Mutating a minibinder against a Bradymonadaceae imine deaminase

The binder covers a largely helical surface on the reactive intermediate/imine deaminase from Bradymonadaceae. Alanine, methionine and phenylalanine side chains form a nonpolar patch there, bordered by charged residues and loops. All structures and binding effects described here are inferred by computation, not observed in experiments.

Target sequence: MDSKVIVDTDKAPKALGPYSQAVGYGGLLFCSGQIPIDPETNEVIQGGVEAQTARVMANLAAVLDARGLDFTHALRTTIYLKNMTDYAKVNEMYGRFFDRNPPARVAVEVSRLPKDVLVEIDMIAAVPEPAPAPEPEPEVAAEAAAPEAAEDVEANSAAASPEEE

Starting binder, 90 residues: MSASMRIFLRKMQRALLKALRESGVASERYLEAAEKALEEGDAKKFRKAVGKIIKENPELREEALSFLYSMEQLAGYSSYEEFKREVLGE

Modelled complex:
Amino acid sequence: MDSKVIVDTDKAPKALGPYSQAVGYGGLLFCSGQIPIDPETNEVIQGGVEAQTARVMANLAAVLDARGLDFTHALRTTIYLKNMTDYAKVNEMYGRFFDRNPPARVAVEVSRLPKDVLVEIDMIAAVPEPAPAPEPEPEVAAEAAAPEAAEDVEANSAAASPEEE
Amino acid sequence: MSASMRIFLRKMQRALLKALRESGVASERYLEAAEKALEEGDAKKFRKAVGKIIKENPELREEALSFLYSMEQLAGYSSYEEFKREVLGE
Repeated sequence: MDSKVIVDTDKAPKALGPYSQAVGYGGLLFCSGQIPIDPETNEVIQGGVEAQTARVMANLAAVLDARGLDFTHALRTTIYLKNMTDYAKVNEMYGRFFDRNPPARVAVEVSRLPKDVLVEIDMIAAVPEPAPAPEPEPEVAAEAAAPEAAEDVEANSAAASPEEE
Repeated sequence: MSASMRIFLRKMQRALLKALRESGVASERYLEAAEKALEEGDAKKFRKAVGKIIKENPELREEALSFLYSMEQLAGYSSYEEFKREVLGE
């Protein structure tokens, strides 16, 4: 039985439907698309597509931050545009939040977005494994377990057959 | 606030400052004050400088306040109207 990790933070818009803000599984975090909604009022913010894009990025940042992540963990985004003519403005604002190695991306124009907003962005992010607990120092007995170093035949054996998979 | 969120907010501040400078109407005095505040990591001074720009240029008000509010909501503002009053000194 695998277990999903559910993100539910007050710093991003509440999920007002049958979805989660994000779901973690298998070292990945699947973030729901964000629209430019104020998390406190659940209203679309005032302003044009640049302000809307900035709000979307803020909402995504809050979702990531709930898991201790940031945009350096982003692997994939999809940008949904109401109007493809906004592509340059959205791209320029979006790009400000990535330094090196930006995520994979697609951008598409759609017929309509929730609440008639101009932009929506979703994301898939990497969830690093937690740091391992500090290991105890080796015991003298463990170190004293002598290796069996009587092998000699090294070792490049032939069958570097493809063991694959 | 996490270090990653501080980095994000700093990027938001730079984006807003760039947009205000590109508008062509913001006073250079307050743009320089905002830039200096950003270099010093002083969010309160940054907000104050942006507030002055907004007061001098009402046409920027709605967009700039919305942008700034998006950054500062984590500082405890529960409403856009409360934030607007504080930034503008009204």

The binder's helix 1 lays Met5, Phe8 and Met12 along the patch, which includes target Ala54, Met57, Ala58, Ala61, Phe71 and Phe97. Helix 4 adds Phe67 and reaches target Asp38, Gln46 and Gly48 with polar side chains. Mutations always refer to the binder, and each design is compared with the parent, the best design so far.

Variant p.Phe8Tyr + p.Glu62Lys + p.Ser70Ala is predicted to be a compromised binder. In helix 1, Tyr8 hydrogen-bonds to the backbone of target Phe71 and touches Asp70, but leaves Met57 and Ala58. In helix 4, Lys62 and Ala70 keep their predecessors' contacts with target Gln46 and Arg55. The lost nonpolar packing is a plausible cause, though the mutations cannot be separated here.

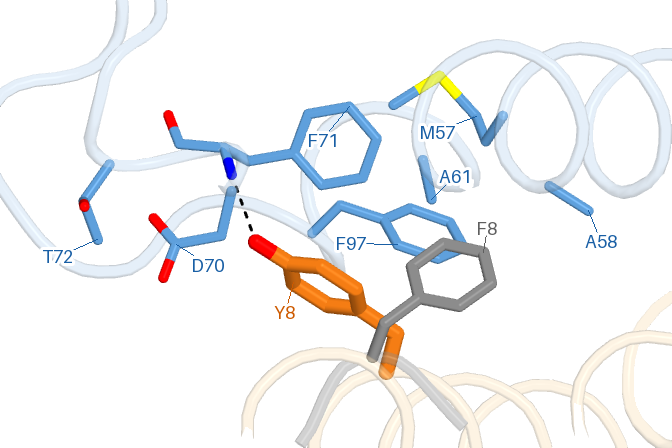
The p.Phe8Tyr site near target Met57, Ala58 and Phe71, with the old side chain gray, the new one orange and target residues blue. Each close-up shows one of several predicted models, with close polar atoms joined by dashes; the text follows the consensus of the predictions, so the two can differ.

Carrying p.Phe8Tyr + p.Lys11Gln, the binder is predicted to bind less well than the parent. Tyr8 shifts in the same way. Lys11, in helix 1, lies against target Phe97 and forms a salt bridge with Asp99, whereas neutral Gln11 does neither and rests on Arg96. Either mutation could contribute.

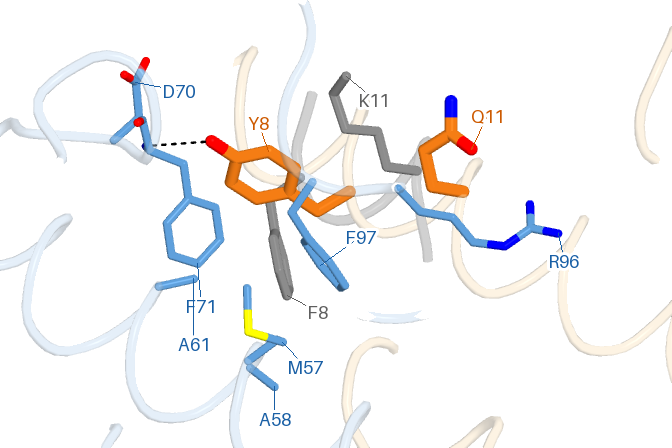
The p.Phe8Tyr + p.Lys11Gln sites with target Phe71, Arg96 and Phe97.

When introduced together, p.Phe8Tyr + p.Arg14Glu + p.Glu63Met greatly impair predicted binding. Tyr8 again leaves target Met57 and Ala58, and position 14 only grazes Arg96 with either charge. In helix 4, Glu63 hydrogen-bonds to the backbone of target Gly48 and Ala51. Methionine cannot replace those bonds, which may add to the cost.

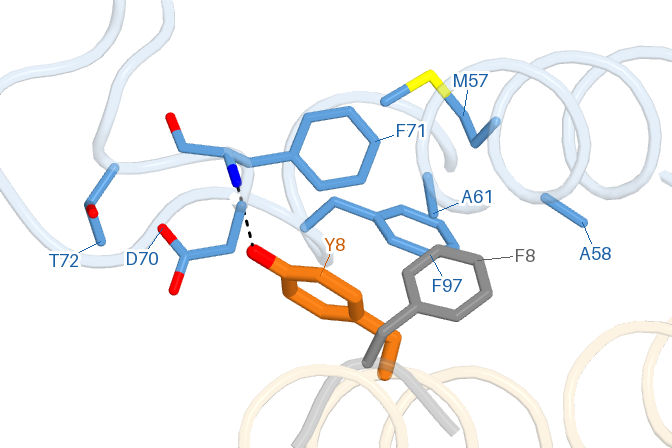
The p.Phe8Tyr site among target Met57, Ala58, Ala61, Phe71 and Phe97.

The computed outcome for p.Ala15Asn + p.Ser66Glu + p.Phe67Leu is strongly negative. The variant cannot be placed reliably on the target, so only the parent's contacts offer clues. Ala15 in helix 1 fits against target Met93 and Arg96, Ser66 bonds to the Gln46 backbone, and Phe67 covers Ala54 and Met93. Enlarging the small residues could crowd the interface, while leucine could leave a gap.

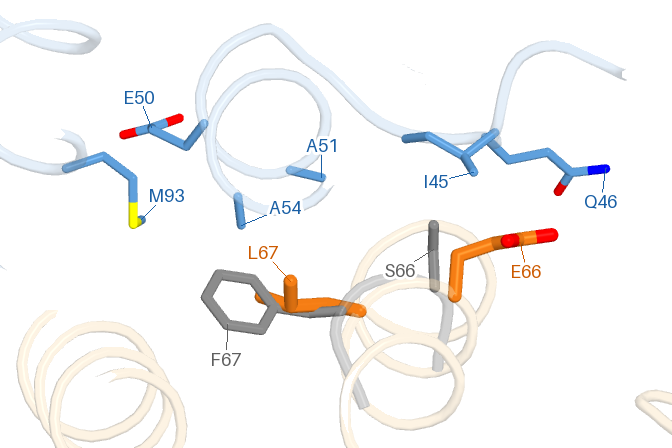
The p.Ser66Glu + p.Phe67Leu sites, overlaid on the parent's pose, near target Gln46, Ala54 and Met93.

Variant p.Lys11Ala is modelled as a severely compromised binder, with no dependable position on the target. This single mutation isolates Lys11. Lysine offers a hydrocarbon stem to target Phe97 and a positive tip to Asp99, and losing both probably explains the result.

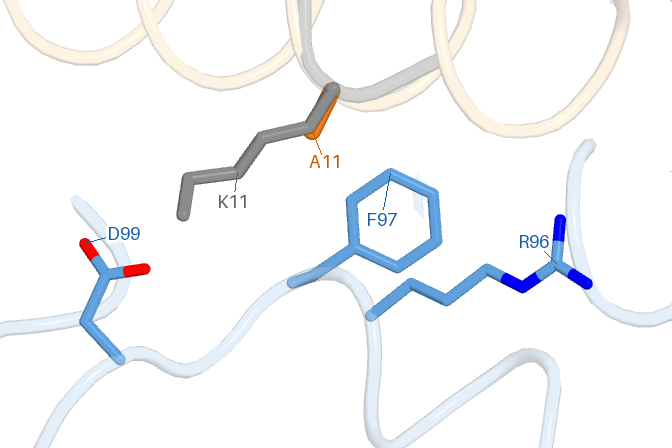
The p.Lys11Ala site, overlaid on the parent's pose, with target Arg96, Phe97 and Asp99.

With p.Phe8Tyr alone, the binder is expected to bind far less well than the parent. Tyr8 bonds to the target Phe71 backbone but gives up Met57, Ala58 and Ala61, while binder Lys11 slips off target Phe97. The hydroxyl seems to draw the ring away from its nonpolar seat, so gaining a hydrogen bond need not be a good trade. The contacts do not explain why some combinations containing Tyr8 suffer less.

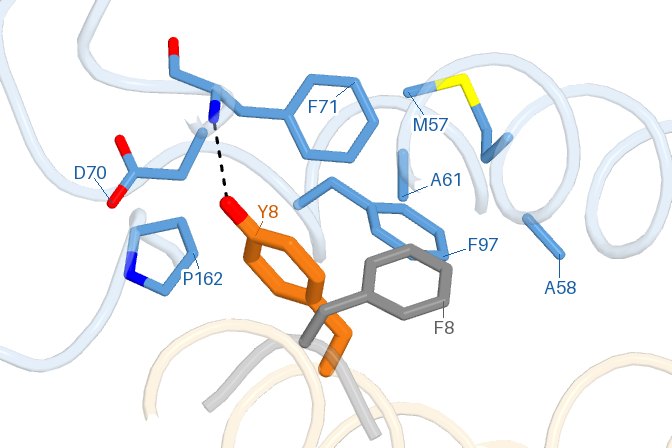
The p.Phe8Tyr site with target Met57, Ala58, Ala61, Phe71 and Phe97.

Introducing p.Phe67Tyr + p.Leu74Met sharply reduces predicted binding. Tyr67 keeps target Ala54 and Met93, position 74 in helix 4 only skims the target with either side chain, and binder Ala15 loses target Met93. These small changes hardly account for the drop. Burying a hydroxyl without a partner is one possible cost.

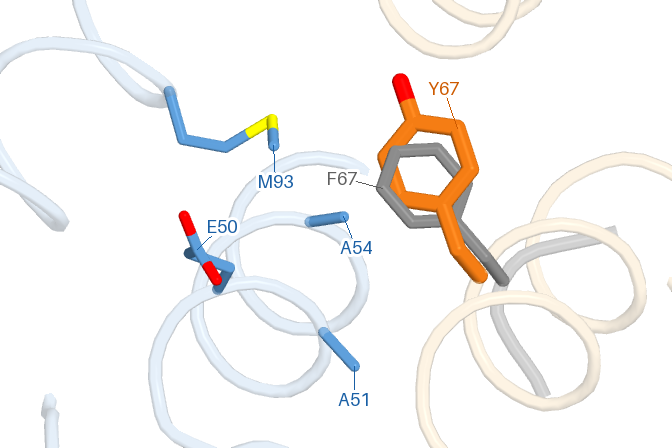
The p.Phe67Tyr site beside target Glu50, Ala51, Ala54 and Met93.

Against the parent, p.Lys11Arg + p.Glu63Gln is computed to be strongly unfavorable. Arg11 preserves the salt bridge to target Asp99 but not the packing on Phe97. Gln63 replaces a likely repulsion from target Glu50 with a hydrogen bond, yet loses the backbone bonds to Gly48 and Ala51. Sensible charge pairing apparently does not make up for the contacts surrendered.

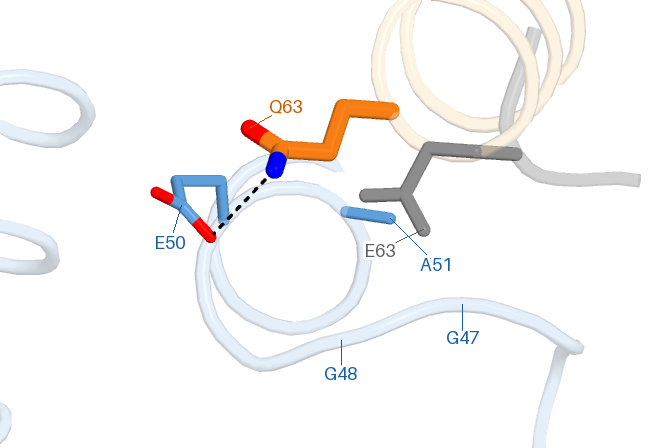
The p.Glu63Gln site with target Gly47, Gly48, Glu50 and Ala51.

Variant p.Ser4Tyr + p.Arg14Tyr + p.Tyr69Thr is predicted to be a much poorer binder, and its placement is uncertain. In the parent, Ser4 in helix 1 hydrogen-bonds to target Asp70, Tyr69 in helix 4 bonds to Asp38, and Arg14 hardly participates. A ring may be too bulky at position 4, or threonine too short at 69.

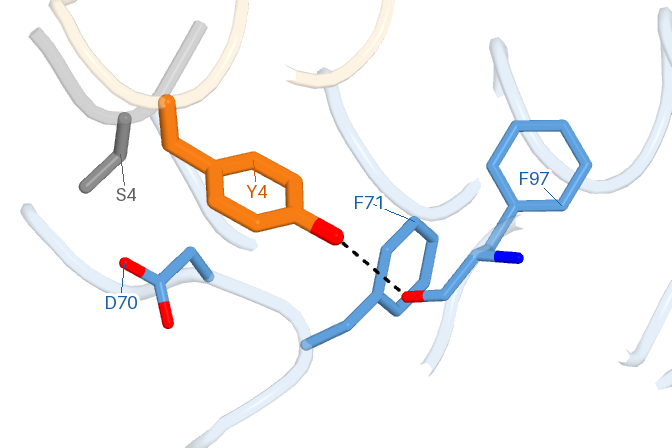
The p.Ser4Tyr site near target Asp70, Phe71 and Phe97.

Carrying p.Val25Leu, the binder improves in predicted binding and becomes the new parent. Neither side chain at this loop position makes lasting contact with the target. Elsewhere, binder Met12 and Leu74 gain packing on target Ala58, while Ala15 leaves target Met93 and Tyr69 loses its bond to target Asp38. The effect is presumably indirect, perhaps through how the helices settle.

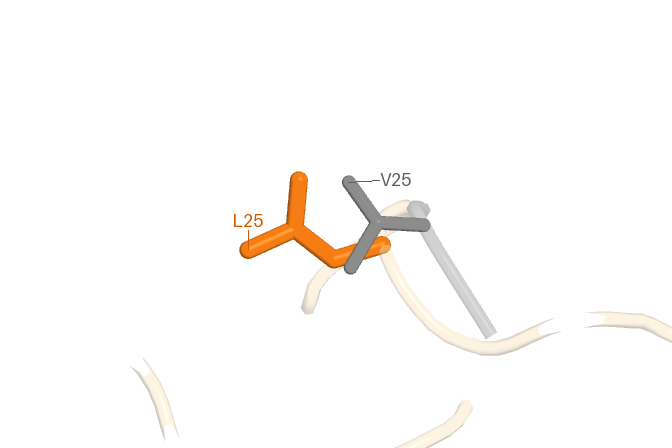
The p.Val25Leu site, with no target residue close enough to draw.

When added to this parent, p.Lys11Ala + p.Ser66Thr greatly weaken predicted binding and leave no convincing complex. Threonine retains a hydroxyl, although its extra methyl might disturb the approach to the target Gln46 backbone. Since p.Lys11Ala is already very damaging alone, this design says little about Thr66.

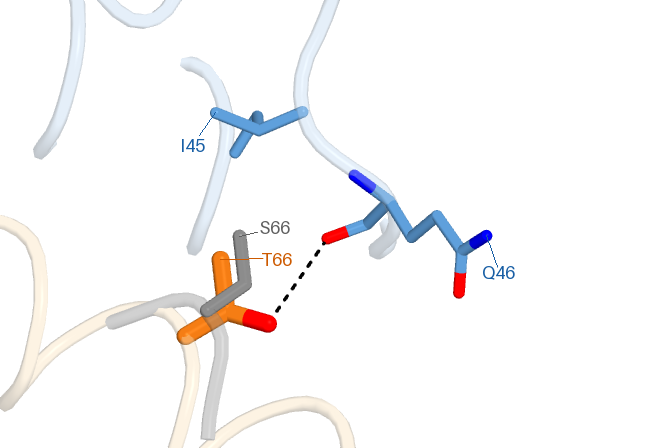
The p.Ser66Thr site beside target Ile45 and Gln46.

The computed outcome for p.Ala19Phe + p.Glu63Asp is positive, and both mutations are carried forward. Phe19 reaches from helix 1 to pack against target Glu50, where alanine makes no regular contact. Asp63 keeps the bond to the target Gly48 backbone and gives up the other contacts of Glu63, including its close approach to Glu50. Binder Ser66 also gains target Ile45, while Met12 leaves target Ala58. Added packing and reduced repulsion may both help, but neither is tested alone.

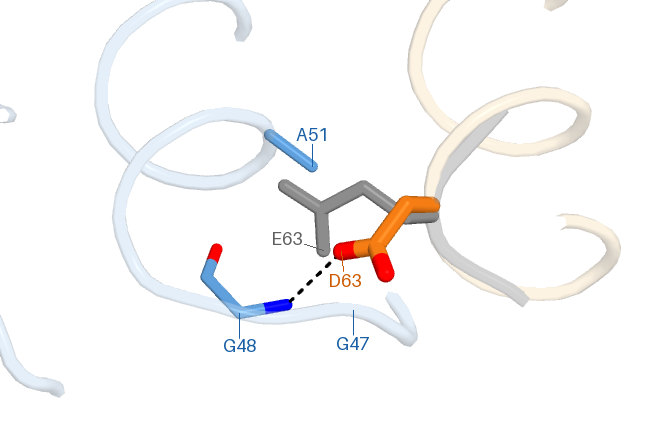
The p.Glu63Asp site near target Gly47, Gly48 and Ala51, with the old binder overlaid on the new pose.

Variant p.Glu62Arg + p.Asp63Pro + p.Ser66Asp is modelled as a far weaker binder, without a trustworthy docking position. In the parent, these residues meet the target loop from Ile45 to Gly48. Proline cannot reproduce the bond from Asp63 and may distort helix 4, while aspartate lacks the hydroxyl of Ser66. The share of Arg62, replacing a contact with target Gln46, is unknown.

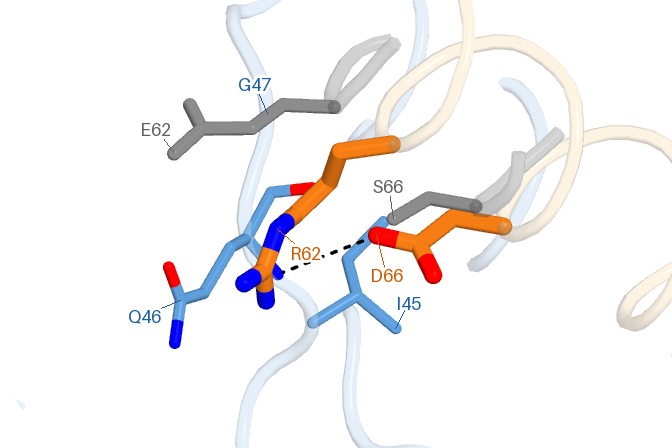
The p.Ser66Asp + p.Glu62Arg sites with target Ile45, Gln46 and Gly47.

Carrying p.Lys48Glu, the binder is essentially unchanged in predicted binding, and the parent stays. This helix 3 position has no persistent target contact before or after, which probably explains why reversing its charge matters so little.

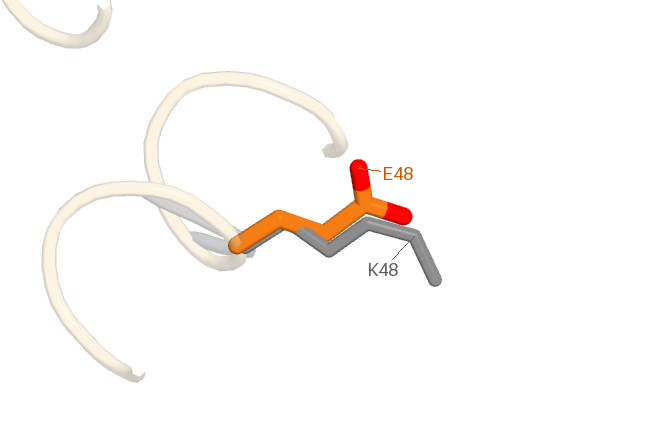
The p.Lys48Glu site, with no target residue within drawing range.

When introduced together, p.Lys48Glu + p.Glu72Asp + p.Phe83His improve predicted binding, giving a new parent. None of these positions, in helices 3, 4 and 5, steadily touches the target. Binder Tyr69 regains packing on target Asp38, and binder Glu22 no longer sits near the like charge of target Glu92. Because p.Lys48Glu is neutral alone, the gain probably involves one or both of the others, by a route the contacts leave unclear.

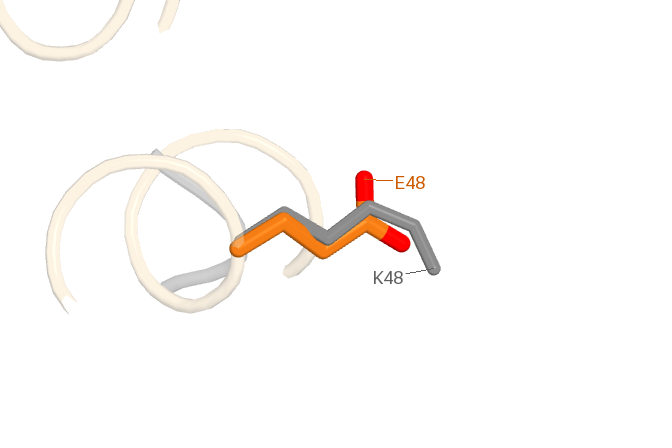
The p.Lys48Glu site in the triple variant, with no target residue near enough to show.

The computed outcome for p.Ala3Lys is about flat, so it is not kept. Ala3, early in helix 1, has no regular target contact, and Lys3 merely brushes Glu151 in the target's acidic tail. So marginal an encounter seems to add little, even between opposite charges.

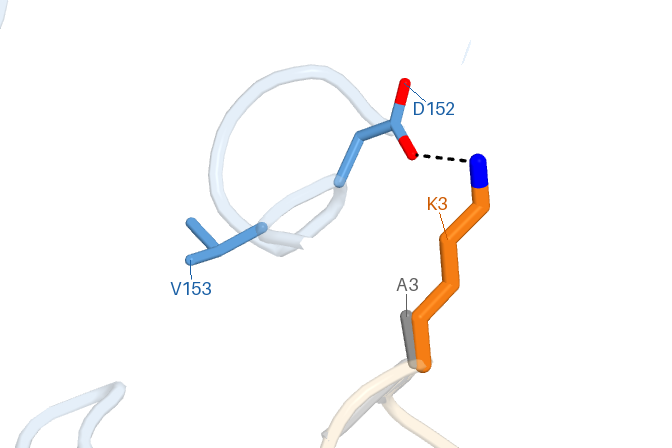
The p.Ala3Lys site near target Asp152 and Val153, with the old binder overlaid on the new pose.

Variant p.Lys18Gln + p.Glu62Val + p.Gln73Leu is predicted to be an impaired binder. Gln18 in helix 1 still rests on target Arg96, now without a like charge, and Val62 still touches Gln46. In helix 4, Leu73 packs on target Pro39 and Glu40 but cannot make the hydrogen bonds of Gln73 to Asp38 and Arg55. Losing those is a likely cost, alongside lost packing by binder Ser66 and Leu74.

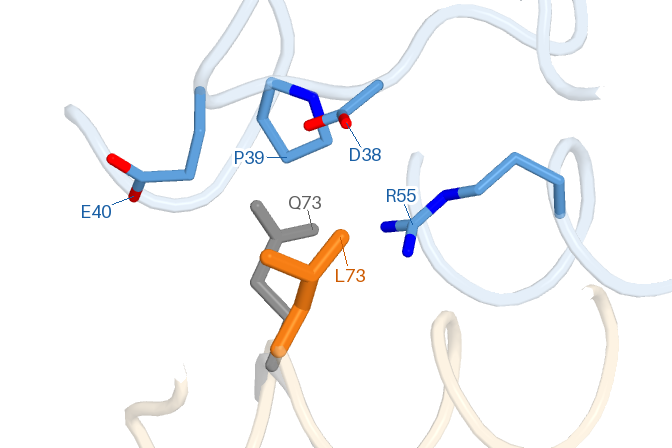
The p.Gln73Leu site with target Asp38, Pro39, Glu40 and Arg55.

With p.Arg6Lys + p.Phe8Ile + p.Ala43Pro, the binder is expected to bind far less well than the parent. Positions 6 and 43 make no sustained target contact, although proline could unsettle helix 3. Ile8 keeps target Ala61 and Phe71 but loses Met57, Ala58 and Phe97, and binder Ser4 switches its hydrogen bond from target Asp70 to Asp65. As with tyrosine, incomplete coverage of the patch is a plausible explanation.

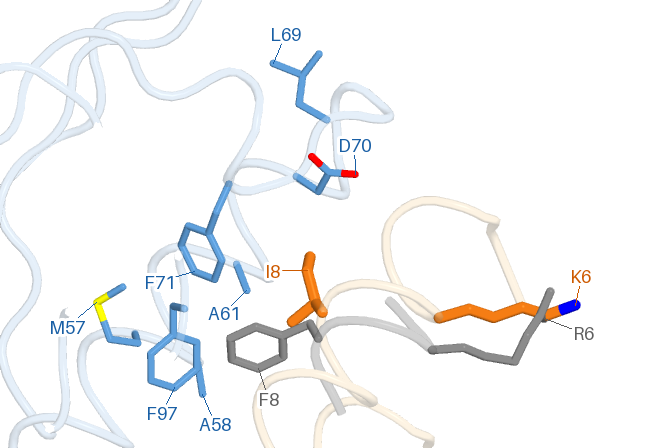
The p.Phe8Ile + p.Arg6Lys sites, with target Met57, Ala58, Ala61, Phe71 and Phe97.

The best design overall carries p.Ala19Phe + p.Val25Leu + p.Lys48Glu + p.Glu63Asp + p.Glu72Asp + p.Phe83His. It is predicted to bind far better than the starting design, and its interface is modelled with confidence.

Final sequence: MSASMRIFLRKMQRALLKFLRESGLASERYLEAAEKALEEGDAKKFREAVGKIIKENPELREDALSFLYSMDQLAGYSSYEEHKREVLGE

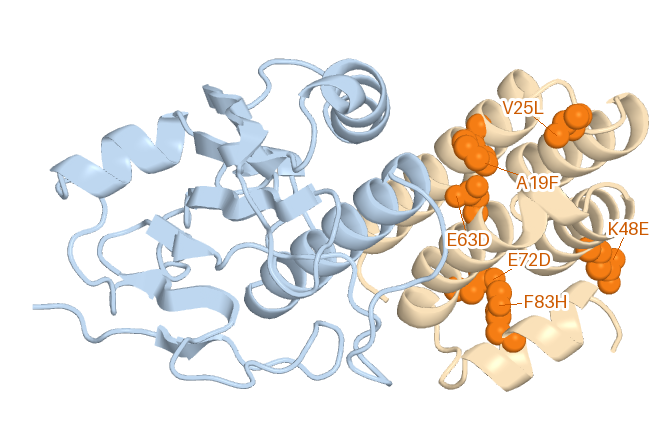
The final complex, with the target pale blue, the binder pale orange and side chains that differ from the start as orange spheres.

For this target, the predictions favor a nonpolar core built around binder Phe8, which spans target Met57, Ala58, Ala61, Phe71 and Phe97, supported by Met5, Met12 and Phe67. They also favor lysine at binder position 11, packing on target Phe97 while pairing with Asp99. Positions 8 and 11 have the firmest evidence, since each is tested by a single mutation.

Around the rim, the evidence comes from combinations. It favors small hydroxyl side chains at binder positions 4 and 66, for target Asp70 and the Gln46 backbone, and glutamine at 73, for target Asp38 and Arg55. Near target Glu50, it favors aromatic Phe19 together with a short Asp63 that retains the bond to target Gly48.

The predictions argue against adding a hydroxyl to Phe8 or trimming Lys11, and more tentatively against tyrosine at 67 or giving up the hydrogen bonds at 63 and 73. Positions outside the interface remain worth exploring, as the predicted gain from Leu25 shows.